# An antibody Fv against acyl carrier protein

The target is acyl carrier protein from Burkholderiaceae.

Target sequence: MSAVQHANVEERVKKIVADQFAIDVSEVRNEAHIVNDLGADRLDALLIVMSVEDEFGIEITEDQEERLQTVQQVINHVQSL

Starting Fv, numbered sequentially along each chain: VH: QVQLQESGPGLVKPSETLSLTCTVSGFSITLGTWHWVRQAPGKGLEWLGVIISSGLSYYNTPFTSRLTISVDTSKNQFSLKLSSVTAADTAVYYCARLSYTQRDHWGQGTLVTVSS VL: EIVLTQSPDFQSVTPKEKVTITCRASQSVGTFLHWYQQKPDQSPKLLIKHASTLESGIPSRFSGSGSGTDFTLTINSLEAEDAATYYCQQSEDTIRTFGQGTKLEIK

Modelled complex:
């Protein structure tokens, strides 16, 4: 984690979300709720979690996934590691 | 523009394995969720399963013992194998990219007939 | 498995009339309920997503409503080209399901 900057993590998470929904990264607000604001169903949410795990070389447990409801919460989780 | 095209044999003998491939163009198969849906003649739509590029897949409950969906990212393709087929498996088979945050894409469908 | 039950199975309708099709889920699907139109020998076409959002290019005479377990597709002034079979589909579960379909014919 020491090699990861805040801008790099935020930028990379927002790109993952934007790519998965094929929207412009500018449409991905940090406070956006992945389900309620972006319209993710269960498969969309699984895809995002798996892409984050792959991008950052981490493992996100089912308990952690349930608590990661906004884009900012995903960013915070990655940065905490 | 995103296009999906089903390919495979249109005739399969009972007890054999039905095998279809969906070729995706205009979009990377590493993004999104990739689905198989079928429709028996005169009947409704039946969702079969989904796969993502990691190989993670989910199957409709009646098909868990007979159905395998696989993905080949190097060819931008995903495939369906349905083993031990009977006449009840005769249907039009569709591949689809289902997206409810943006536009859906469906193949044109391919009829597979199970007959001796 | 989430079972979707549509009503009616079949309806013969007069052009310009209002048509209502319902879909009931065996358990809550929130707003992850979508409506498809399928004409003979064609692939299904998405009409309404997330219960009420009209897909791009779909005429405004189509609308959807509902949440949880009870959903409605409305065609406000039926056109001849709307003769088709309509399906609801849920995406709340990773295992997706379709309703049995509602066939609309023109009188």
């Amino acid at each position: 984690m020491s090699a990861v900057q805040h801008a790099n993590v935020e930028e990379r998470v927002k790109k993952i979300v934007a790519d998965q929904f094929a929207i412009d990264v500018s449409e991905v607000r940090n406070e956006a709720h992945i389900v309620n604001d972006l319209g993710a169903d269960r498969l969309d949410a699984l895809l995002i979690v798996m892409s984050v795990e792959d991008e950052f070389g981490i493992e996100i447990t089912e308990d952690q996934e349930e608590r990661l409801q906004t884009v900012q919460q995903v960013i915070n989780h990655v940065q905490s590691l | 523009q995103v296009q999906l095209q089903e390919s495979g044999p249109g005739l399969v003998k009972p007890s054999e394995t039905l095998s279809l491939t969906c070729t995706v163009s205009g979009f990377s198969i590493t993004l999104g969720t990739w689905h198989w849906v079928r429709q028996a003649p005169g009947k409704g739509l039946e969702w079969l399963g989904v796969i993502i590029s990691s190989g993670l897949s989910y199957y409709n409950t009646p098909f868990t013992s007979r159905l395998t969906i696989s993905v080949d990212t190097s060819k931008n393709q995903f495939s369906l194998k349905l083993s031990s087929v009977t006449a009840a498996d005769t249907a039009v088979y569709y591949c689809a990219r289902l997206s409810y945050t943006q536009r859906d894409h469906w193949g044109q469908g391919t009829l597979v007939t199970v007959s001796s | 498995e989430i079972v979707l039950t549509q009503s009616p199975d079949f309806q013969s309708v007069t052009p310009k009339e209002k048509v209502t099709i319902t879909c009931r889920a065996s358990q809550s699907v929130g707003t992850f309920l979508h409506w498809y139109q399928q004409k003979p020998d064609q692939s299904p076409k998405l009409l309404i997503k997330h219960a009420s959002t009209l897909e791009s290019g779909i005429p405004s005479r189509f609308s959807g409503s509902g949440s949880g377990t009870d959903f409605t597709l409305t065609i406000n002034s039926l056109e001849a080209e709307d003769a088709a079979t309509y399906y609801c589909q849920q995406s709340e579960d990773t295992i997706r399901t379709f309703g049995q379909g509602t066939k609309l014919e023109i009188k």

Every structure and binding outcome here is a computed prediction, not a measurement.

## The CDR3 loops

Problem: Heavy-chain Thr101 rests against the target's Gly39. What is the predicted binding verdict on changing threonine 101 to leucine?

Solution: Indifferent, with no real change predicted, so the starting design remains the template, the best design so far. Leucine keeps target Gly39 and adds Phe21 and Asp44, showing that extra contact need not bring a gain.

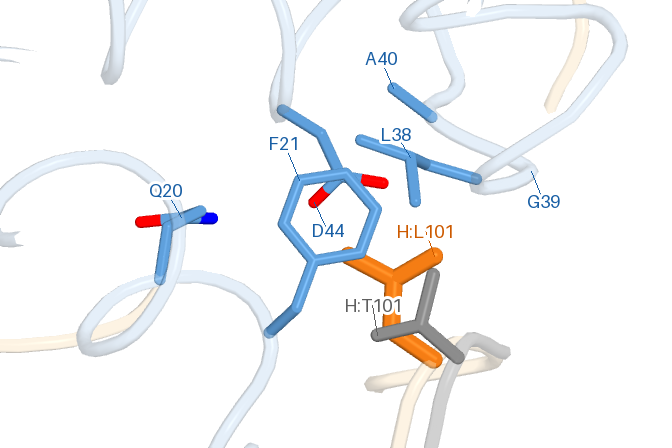
Heavy-chain threonine 101 (gray) to leucine (orange), with target Phe21, Gly39 and Asp44 in blue. Dashes in these pictures mark polar contacts in a single prediction; the text follows the consensus of the predictions, so the two can differ.

Problem: This mutant combines heavy-chain threonine 101 to arginine, beside target Gly39, with light-chain serine 91 to threonine, where the serine hydrogen-bonds to target Asp41. Can the pair be regarded as beneficial for engaging the target?

Solution: Yes, the predicted benefit is large, and this becomes the template. Arginine lies against target Phe21 and Ile23 and hydrogen-bonds to the Leu38 backbone, while light-chain Thr91 touches Asp41 without the hydrogen bond. Arginine's reach and polar tip may help, but this mutant cannot separate the substitutions.

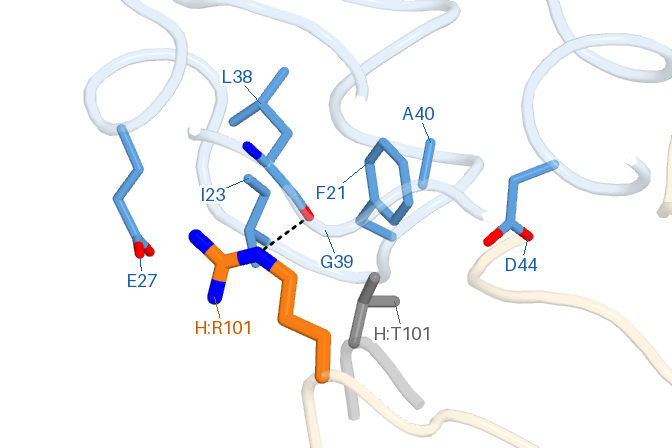
Heavy-chain threonine 101 to arginine, with target Phe21, Ile23 and Leu38.

Problem: Heavy-chain Arg101 meets target Phe21, Ile23 and Leu38, and light-chain Thr91 meets Asp41. Does changing arginine 101 to leucine and threonine 91 to asparagine make a weaker binder?

Solution: Yes, a far weaker one is predicted. Asparagine hydrogen-bonds to target Asp41, but leucine cannot keep the bond to Leu38, and heavy-chain Gly32 loses its backbone bond to target Asp19. Those losses may outweigh the gain.

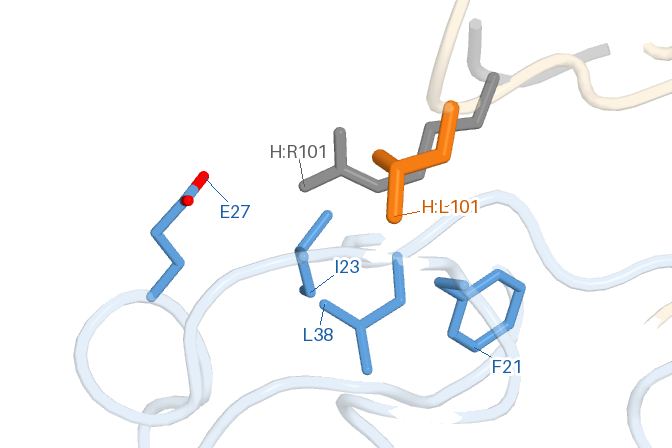
Heavy-chain arginine 101 to leucine, with target Phe21, Ile23 and Leu38.

## Heavy-chain CDR1 and the surrounding loops

Problem: Heavy-chain Thr33 only grazes target Gln20, Asp44 and Leu47. What is the verdict on threonine 33 to tryptophan?

Solution: Unfavorable, with much weaker predicted binding. Tryptophan contacts target Leu43 and Leu47 and hydrogen-bonds to the Leu43 backbone, yet heavy-chain Leu31 leaves target Ala22 and heavy-chain Gly32 loses its bond to Asp19. The bulky ring probably displaces its own loop.

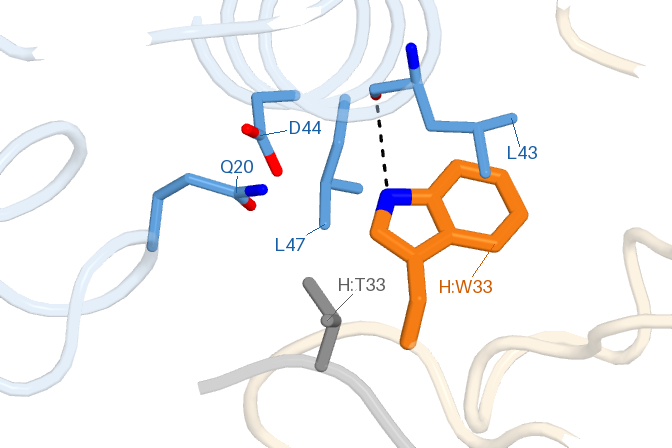
Heavy-chain threonine 33 to tryptophan, with target Leu43 and Leu47.

Problem: In the heavy chain, the lightly engaged threonine 33 goes to arginine, and leucine 56, which covers target Met50, Ser51 and Asp54, goes to histidine. Can this be considered beneficial?

Solution: No, it is predicted to be strongly detrimental. Arginine forms salt bridges with target Asp41 and Asp44, and histidine bonds to the Met50 backbone. However, heavy-chain Trp47 and Val50 lose target Leu43 and Leu47 respectively, so the polar gains may cost hydrophobic packing.

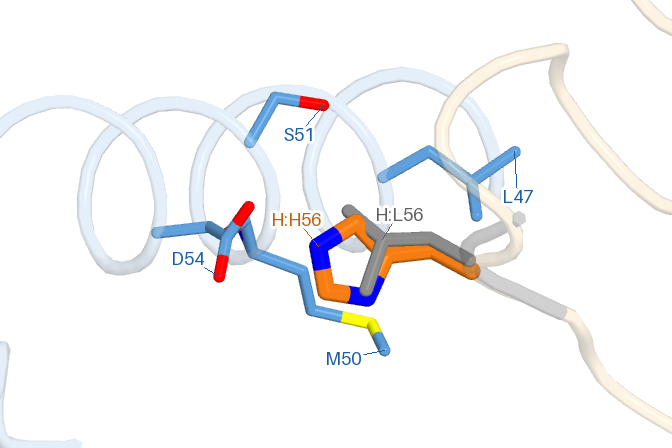
Heavy-chain leucine 56 to histidine, with target Met50, Ser51 and Asp54.

Problem: Heavy-chain Gly32 bonds backbone to backbone with target Asp19, while light-chain Arg96 forms a salt bridge with target Asp41 and touches Leu43. Does glycine 32 to phenylalanine, with arginine 96 to lysine, weaken the binder?

Solution: Yes, predicted binding is far weaker. Lysine preserves arginine's contacts, whereas phenylalanine meets target Ala22 and gives up the backbone bond. A large side chain may prevent close approach here, though neither substitution is tested alone.

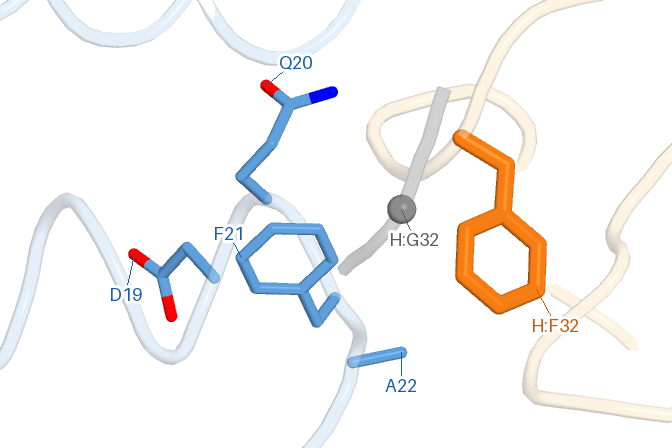
Heavy-chain glycine 32 to phenylalanine, with target Asp19 and Ala22.

Problem: Heavy-chain Arg97 just brushes target Ala22, and light-chain Thr94 sits against target Arg42, Leu43 and Leu46. What is the verdict on arginine 97 to valine plus threonine 94 to valine?

Solution: Unfavorable, with a large predicted loss. Light-chain Val94 loses target Leu46, heavy-chain Val97 makes no lasting contact, and heavy-chain CDR1 loses contacts with target Asp19 and Ala22. The arginine might support that loop from within the antibody.

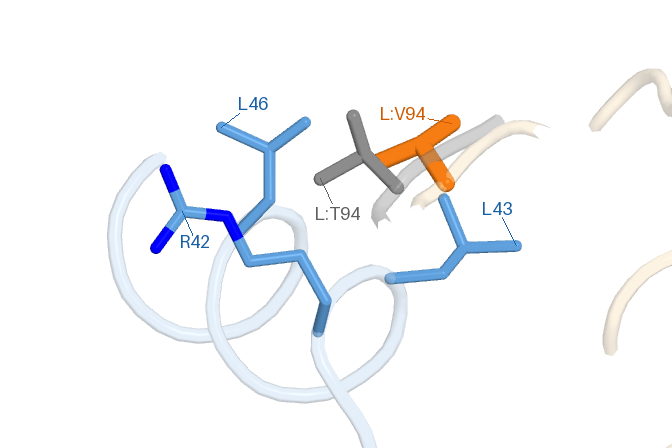
Light-chain threonine 94 to valine, with target Arg42, Leu43 and Leu46.

## Around the target's Asp41 loop and adjoining helix

Problem: Heavy-chain Tyr100 scarcely reaches target Asp41. Can tyrosine 100 to arginine be regarded as beneficial?

Solution: No, it is predicted to be inconsequential, and the template stands. Despite the nearby acid, arginine finds no stable partner.

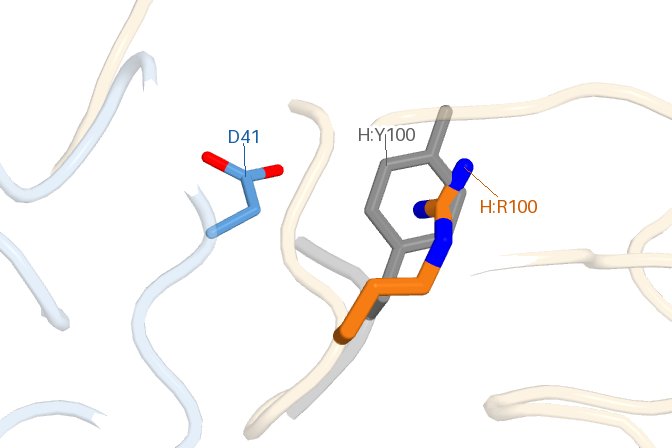
Heavy-chain tyrosine 100 to arginine, with target Asp41.

Problem: Heavy-chain Arg101 contacts target Phe21 and Ile23 and bonds to the Leu38 backbone. Does arginine 101 to leucine, on its own, make a weaker binder?

Solution: Yes, much weaker in the prediction. Leucine touches target Phe21 and Gly39 without the hydrogen bond, and several contacts elsewhere are lost. In this template, arginine seems to help seat the wider interface.

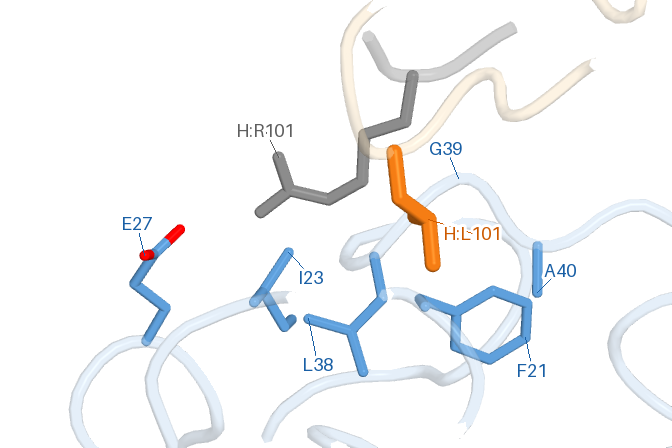
Heavy-chain arginine 101 to leucine, with target Phe21, Leu38 and Gly39.

Problem: This mutant takes heavy-chain phenylalanine 27 to asparagine, heavy-chain leucine 56 to phenylalanine and light-chain phenylalanine 32 to proline. On the target, the first touches Ala22, the second Met50, Ser51 and Asp54, and the third Ala40 and Asp41. What is the verdict?

Solution: Indifferent, with little predicted change, and nothing is carried forward. Asparagine and proline lose steady contact, while heavy-chain Phe56 retains target Met50 and Asp54. The contacts do not explain this tolerance.

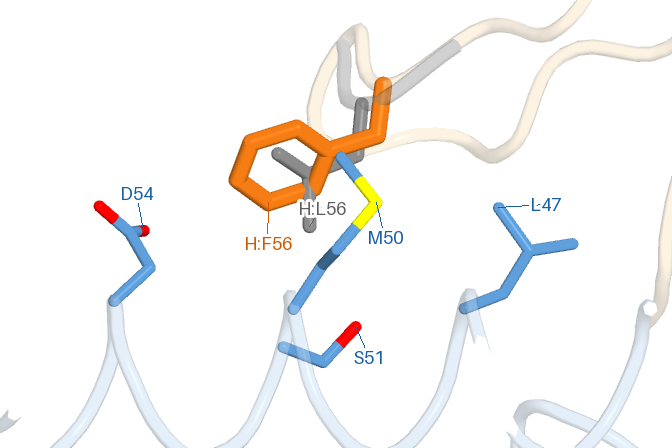
Heavy-chain leucine 56 to phenylalanine, with target Met50 and Asp54.

Problem: Light-chain Arg96 pairs its charge with target Asp41 and leans on Leu43. Can arginine 96 to tyrosine be considered beneficial?

Solution: Yes, predicted binding improves, and this becomes the template. Tyrosine hydrogen-bonds to target Asp41 and fits against both it and Leu43. A ring bearing a hydroxyl plausibly suits an acid beside a hydrophobic residue.

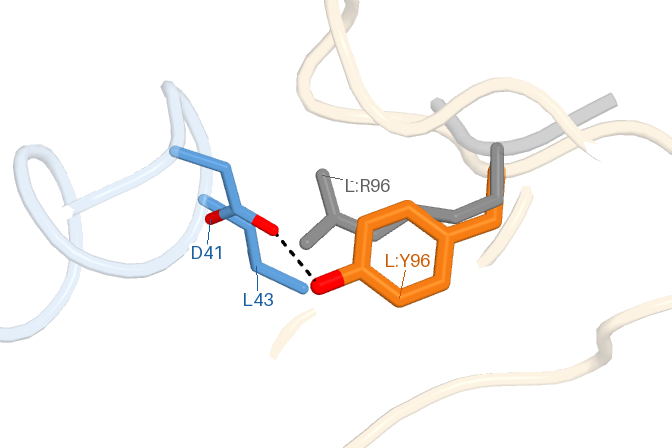
Light-chain arginine 96 to tyrosine, with target Asp41 and Leu43.

Problem: Heavy-chain Gly32 bonds to target Asp19, heavy-chain Leu56 covers Met50, Ser51 and Asp54, and light-chain Tyr96 meets Asp41 and Leu43. Does changing glycine 32 to arginine, leucine 56 to valine and tyrosine 96 to aspartate weaken the binder?

Solution: Yes, it is predicted to be far weaker. The complex is too uncertain for contacts to be read. Crowding near target Asp19 and repulsion from Asp41 are possible causes.

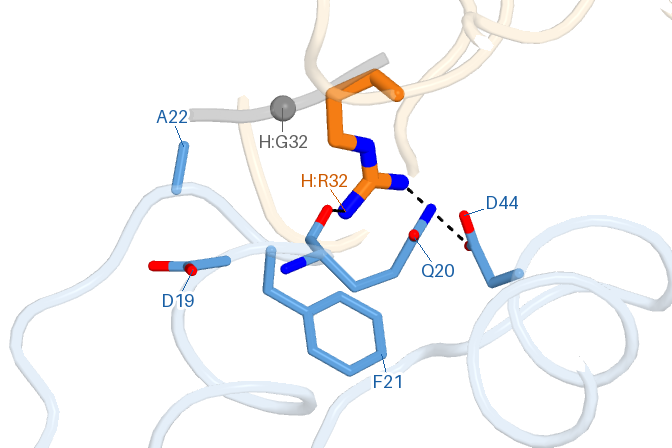
Heavy-chain glycine 32 to arginine, with target Asp19 and Ala22.

Problem: Heavy-chain Ser57 skims target Met50, and light-chain Thr94 now contacts target Arg42 and Leu43. What is the verdict on serine 57 to asparagine with threonine 94 to leucine?

Solution: Indifferent in the prediction, so the template stays. Asparagine remains peripheral. Leucine adds target Leu46, but light-chain Glu92 loses a backbone hydrogen bond with target Arg42, which may cancel the gain.

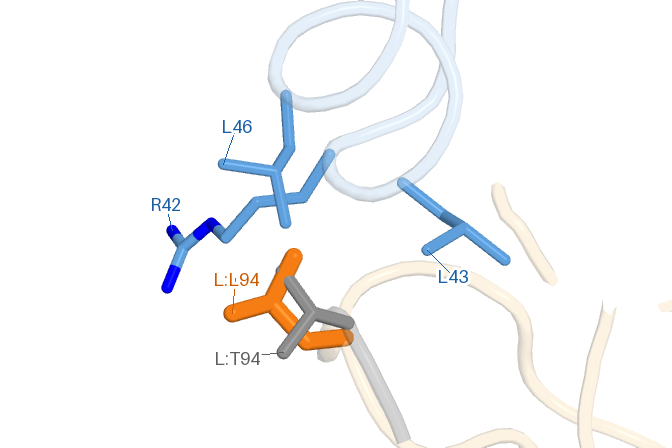
Light-chain threonine 94 to leucine, with target Arg42, Leu43 and Leu46.

Problem: Heavy-chain Tyr58 lies on target Leu43 and Leu46, while light-chain Phe32 and Thr91 touch target Asp41. Can tyrosine 58 to histidine, phenylalanine 32 to tryptophan and threonine 91 to serine together be regarded as beneficial?

Solution: Yes, stronger binding is predicted, and all three enter the template. Histidine and serine keep the existing contacts, and tryptophan spans target Val35, Ala40 and Asp41. Its broader ring may contribute, but the gain belongs to the combination.

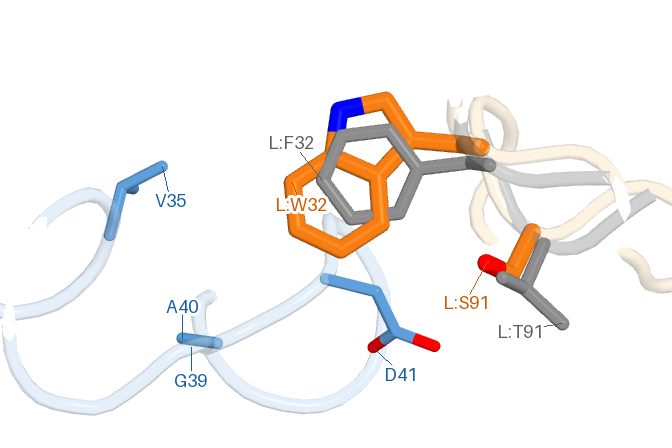
Light-chain phenylalanine 32 to tryptophan and threonine 91 to serine, with target Val35, Ala40 and Asp41.

## Across the heavy-chain loops

Problem: Heavy-chain Thr33 grazes target Gln20, Asp44 and Leu47, heavy-chain Arg101 engages Phe21 and Leu38, and light-chain Thr31 has no regular partner. Does changing threonine 33 to serine, arginine 101 to threonine and threonine 31 to asparagine weaken the binder?

Solution: No, predicted binding is about the same, and the template is retained. Serine stays marginal, asparagine stays unengaged, and heavy-chain Thr101 touches only target Gly39. Arginine thus appears dispensable in this setting, for reasons the contacts do not reveal.

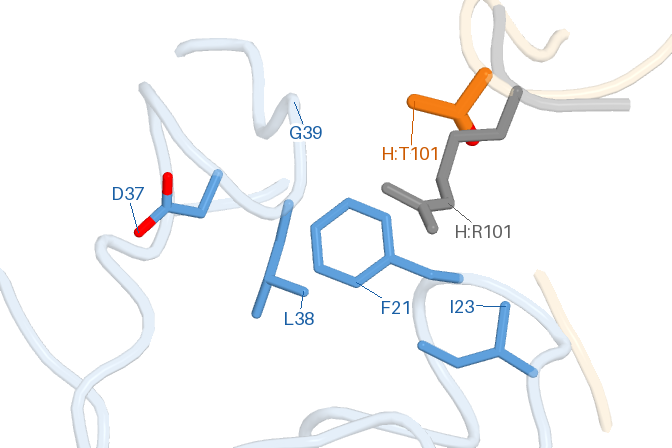
Heavy-chain arginine 101 to threonine, with target Phe21, Leu38 and Gly39.

Problem: Heavy-chain Leu31 rests on target Asp19 and Ala22, while heavy-chain Ser57 and Tyr100 brush target Met50 and Asp41 respectively. What is the verdict on leucine 31 to glycine, serine 57 to tyrosine and tyrosine 100 to glycine?

Solution: Indifferent, with no real predicted change, and none is kept. The new residues hardly meet the target, and heavy-chain Arg101 loses its bond to target Leu38. The lost contacts seem to matter little here.

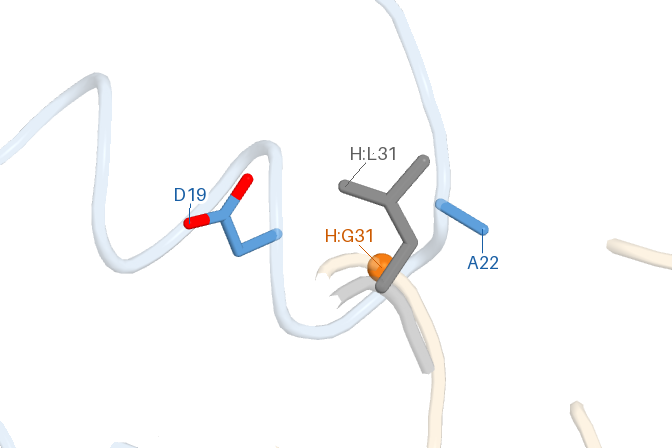
Heavy-chain leucine 31 to glycine, with target Asp19 and Ala22.

Problem: Heavy-chain leucine 31 to glycine, beside target Asp19 and Ala22, now comes with heavy-chain serine 54 to arginine and glutamine 102 to serine. The original serine has no stable contact, and the glutamine bonds to the backbone of target Phe21 and Ala22. Can this be considered beneficial?

Solution: No, it is inconsequential in the prediction and is not kept. Arginine bonds to the target's Ser51 backbone and forms salt bridges with Asp54 and Glu55, perhaps offsetting the loss of glutamine's bonds.

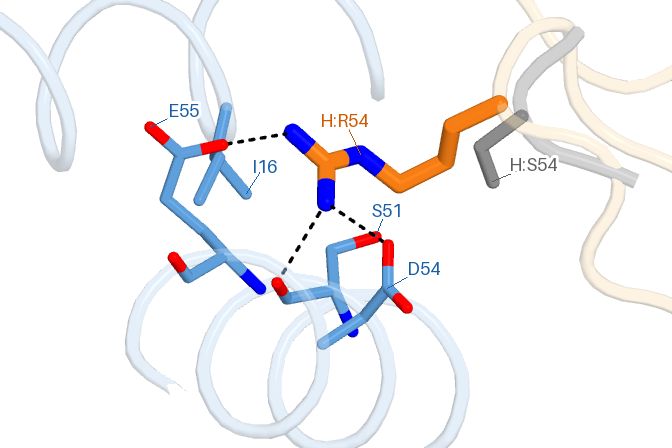
Heavy-chain serine 54 to arginine, with target Ser51, Asp54 and Glu55.

Problem: Heavy-chain Thr30 makes glancing contact with target Asp19. Does threonine 30 to arginine make a weaker binder?

Solution: No, predicted binding is essentially unchanged, and the template stands. Arginine also only skims the aspartate, suggesting that it is poorly placed for a salt bridge.

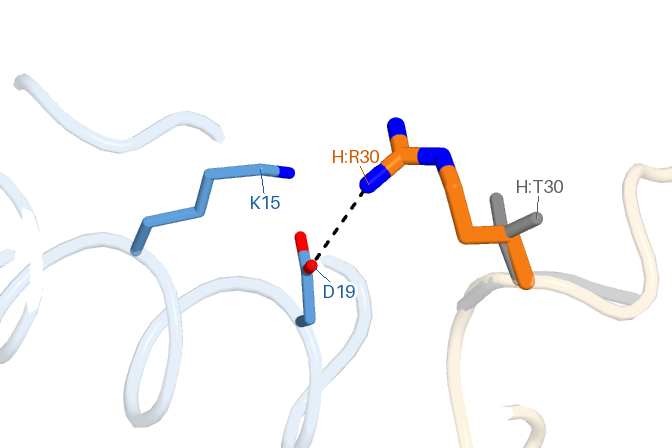
Heavy-chain threonine 30 to arginine, with target Lys15 and Asp19.

## The whole interface

The best design, predicted to bind far better than the start, carries heavy-chain tyrosine 58 to histidine and threonine 101 to arginine, with light-chain phenylalanine 32 to tryptophan and arginine 96 to tyrosine. Light-chain position 91 is back to serine.

Final Fv: VH: QVQLQESGPGLVKPSETLSLTCTVSGFSITLGTWHWVRQAPGKGLEWLGVIISSGLSHYNTPFTSRLTISVDTSKNQFSLKLSSVTAADTAVYYCARLSYRQRDHWGQGTLVTVSS VL: EIVLTQSPDFQSVTPKEKVTITCRASQSVGTWLHWYQQKPDQSPKLLIKHASTLESGIPSRFSGSGSGTDFTLTINSLEAEDAATYYCQQSEDTIYTFGQGTKLEIK

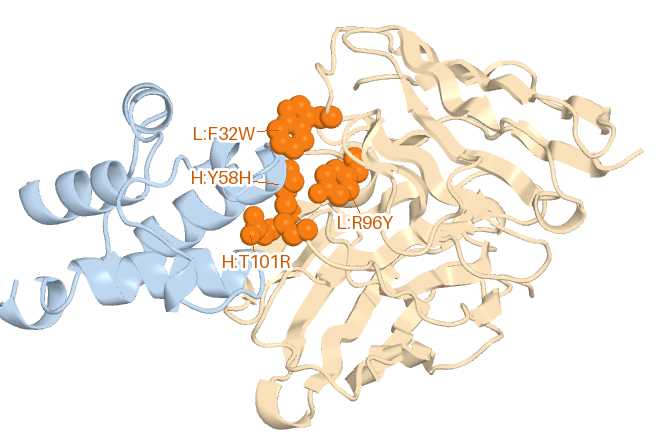
The final complex, with the target pale blue, the binder pale orange and side chains that differ from the start as orange spheres.

Around target Asp41, the predictions favor aromatic residues: light-chain Tyr96, which helps on its own, and light-chain Trp32, which is favored as part of a combination. Light-chain position 91 suits a small hydroxyl side chain, and light-chain Glu92 pairs with target Arg42. The target's Leu43, Leu46, Leu47 and Met50 take largely nonpolar packing from heavy-chain Trp47, Val50, Leu56 and His58 and light-chain Thr94.

Near target Asp19 to Ala22, the predictions favor glycine at heavy-chain position 32 and a small residue at 33, preserving close backbone contact. At heavy-chain position 101 they prefer arginine to leucine, although threonine is tolerated in one later combination. They argue against bulk at heavy-chain positions 32 and 33, and against adding salt bridges at the expense of existing packing.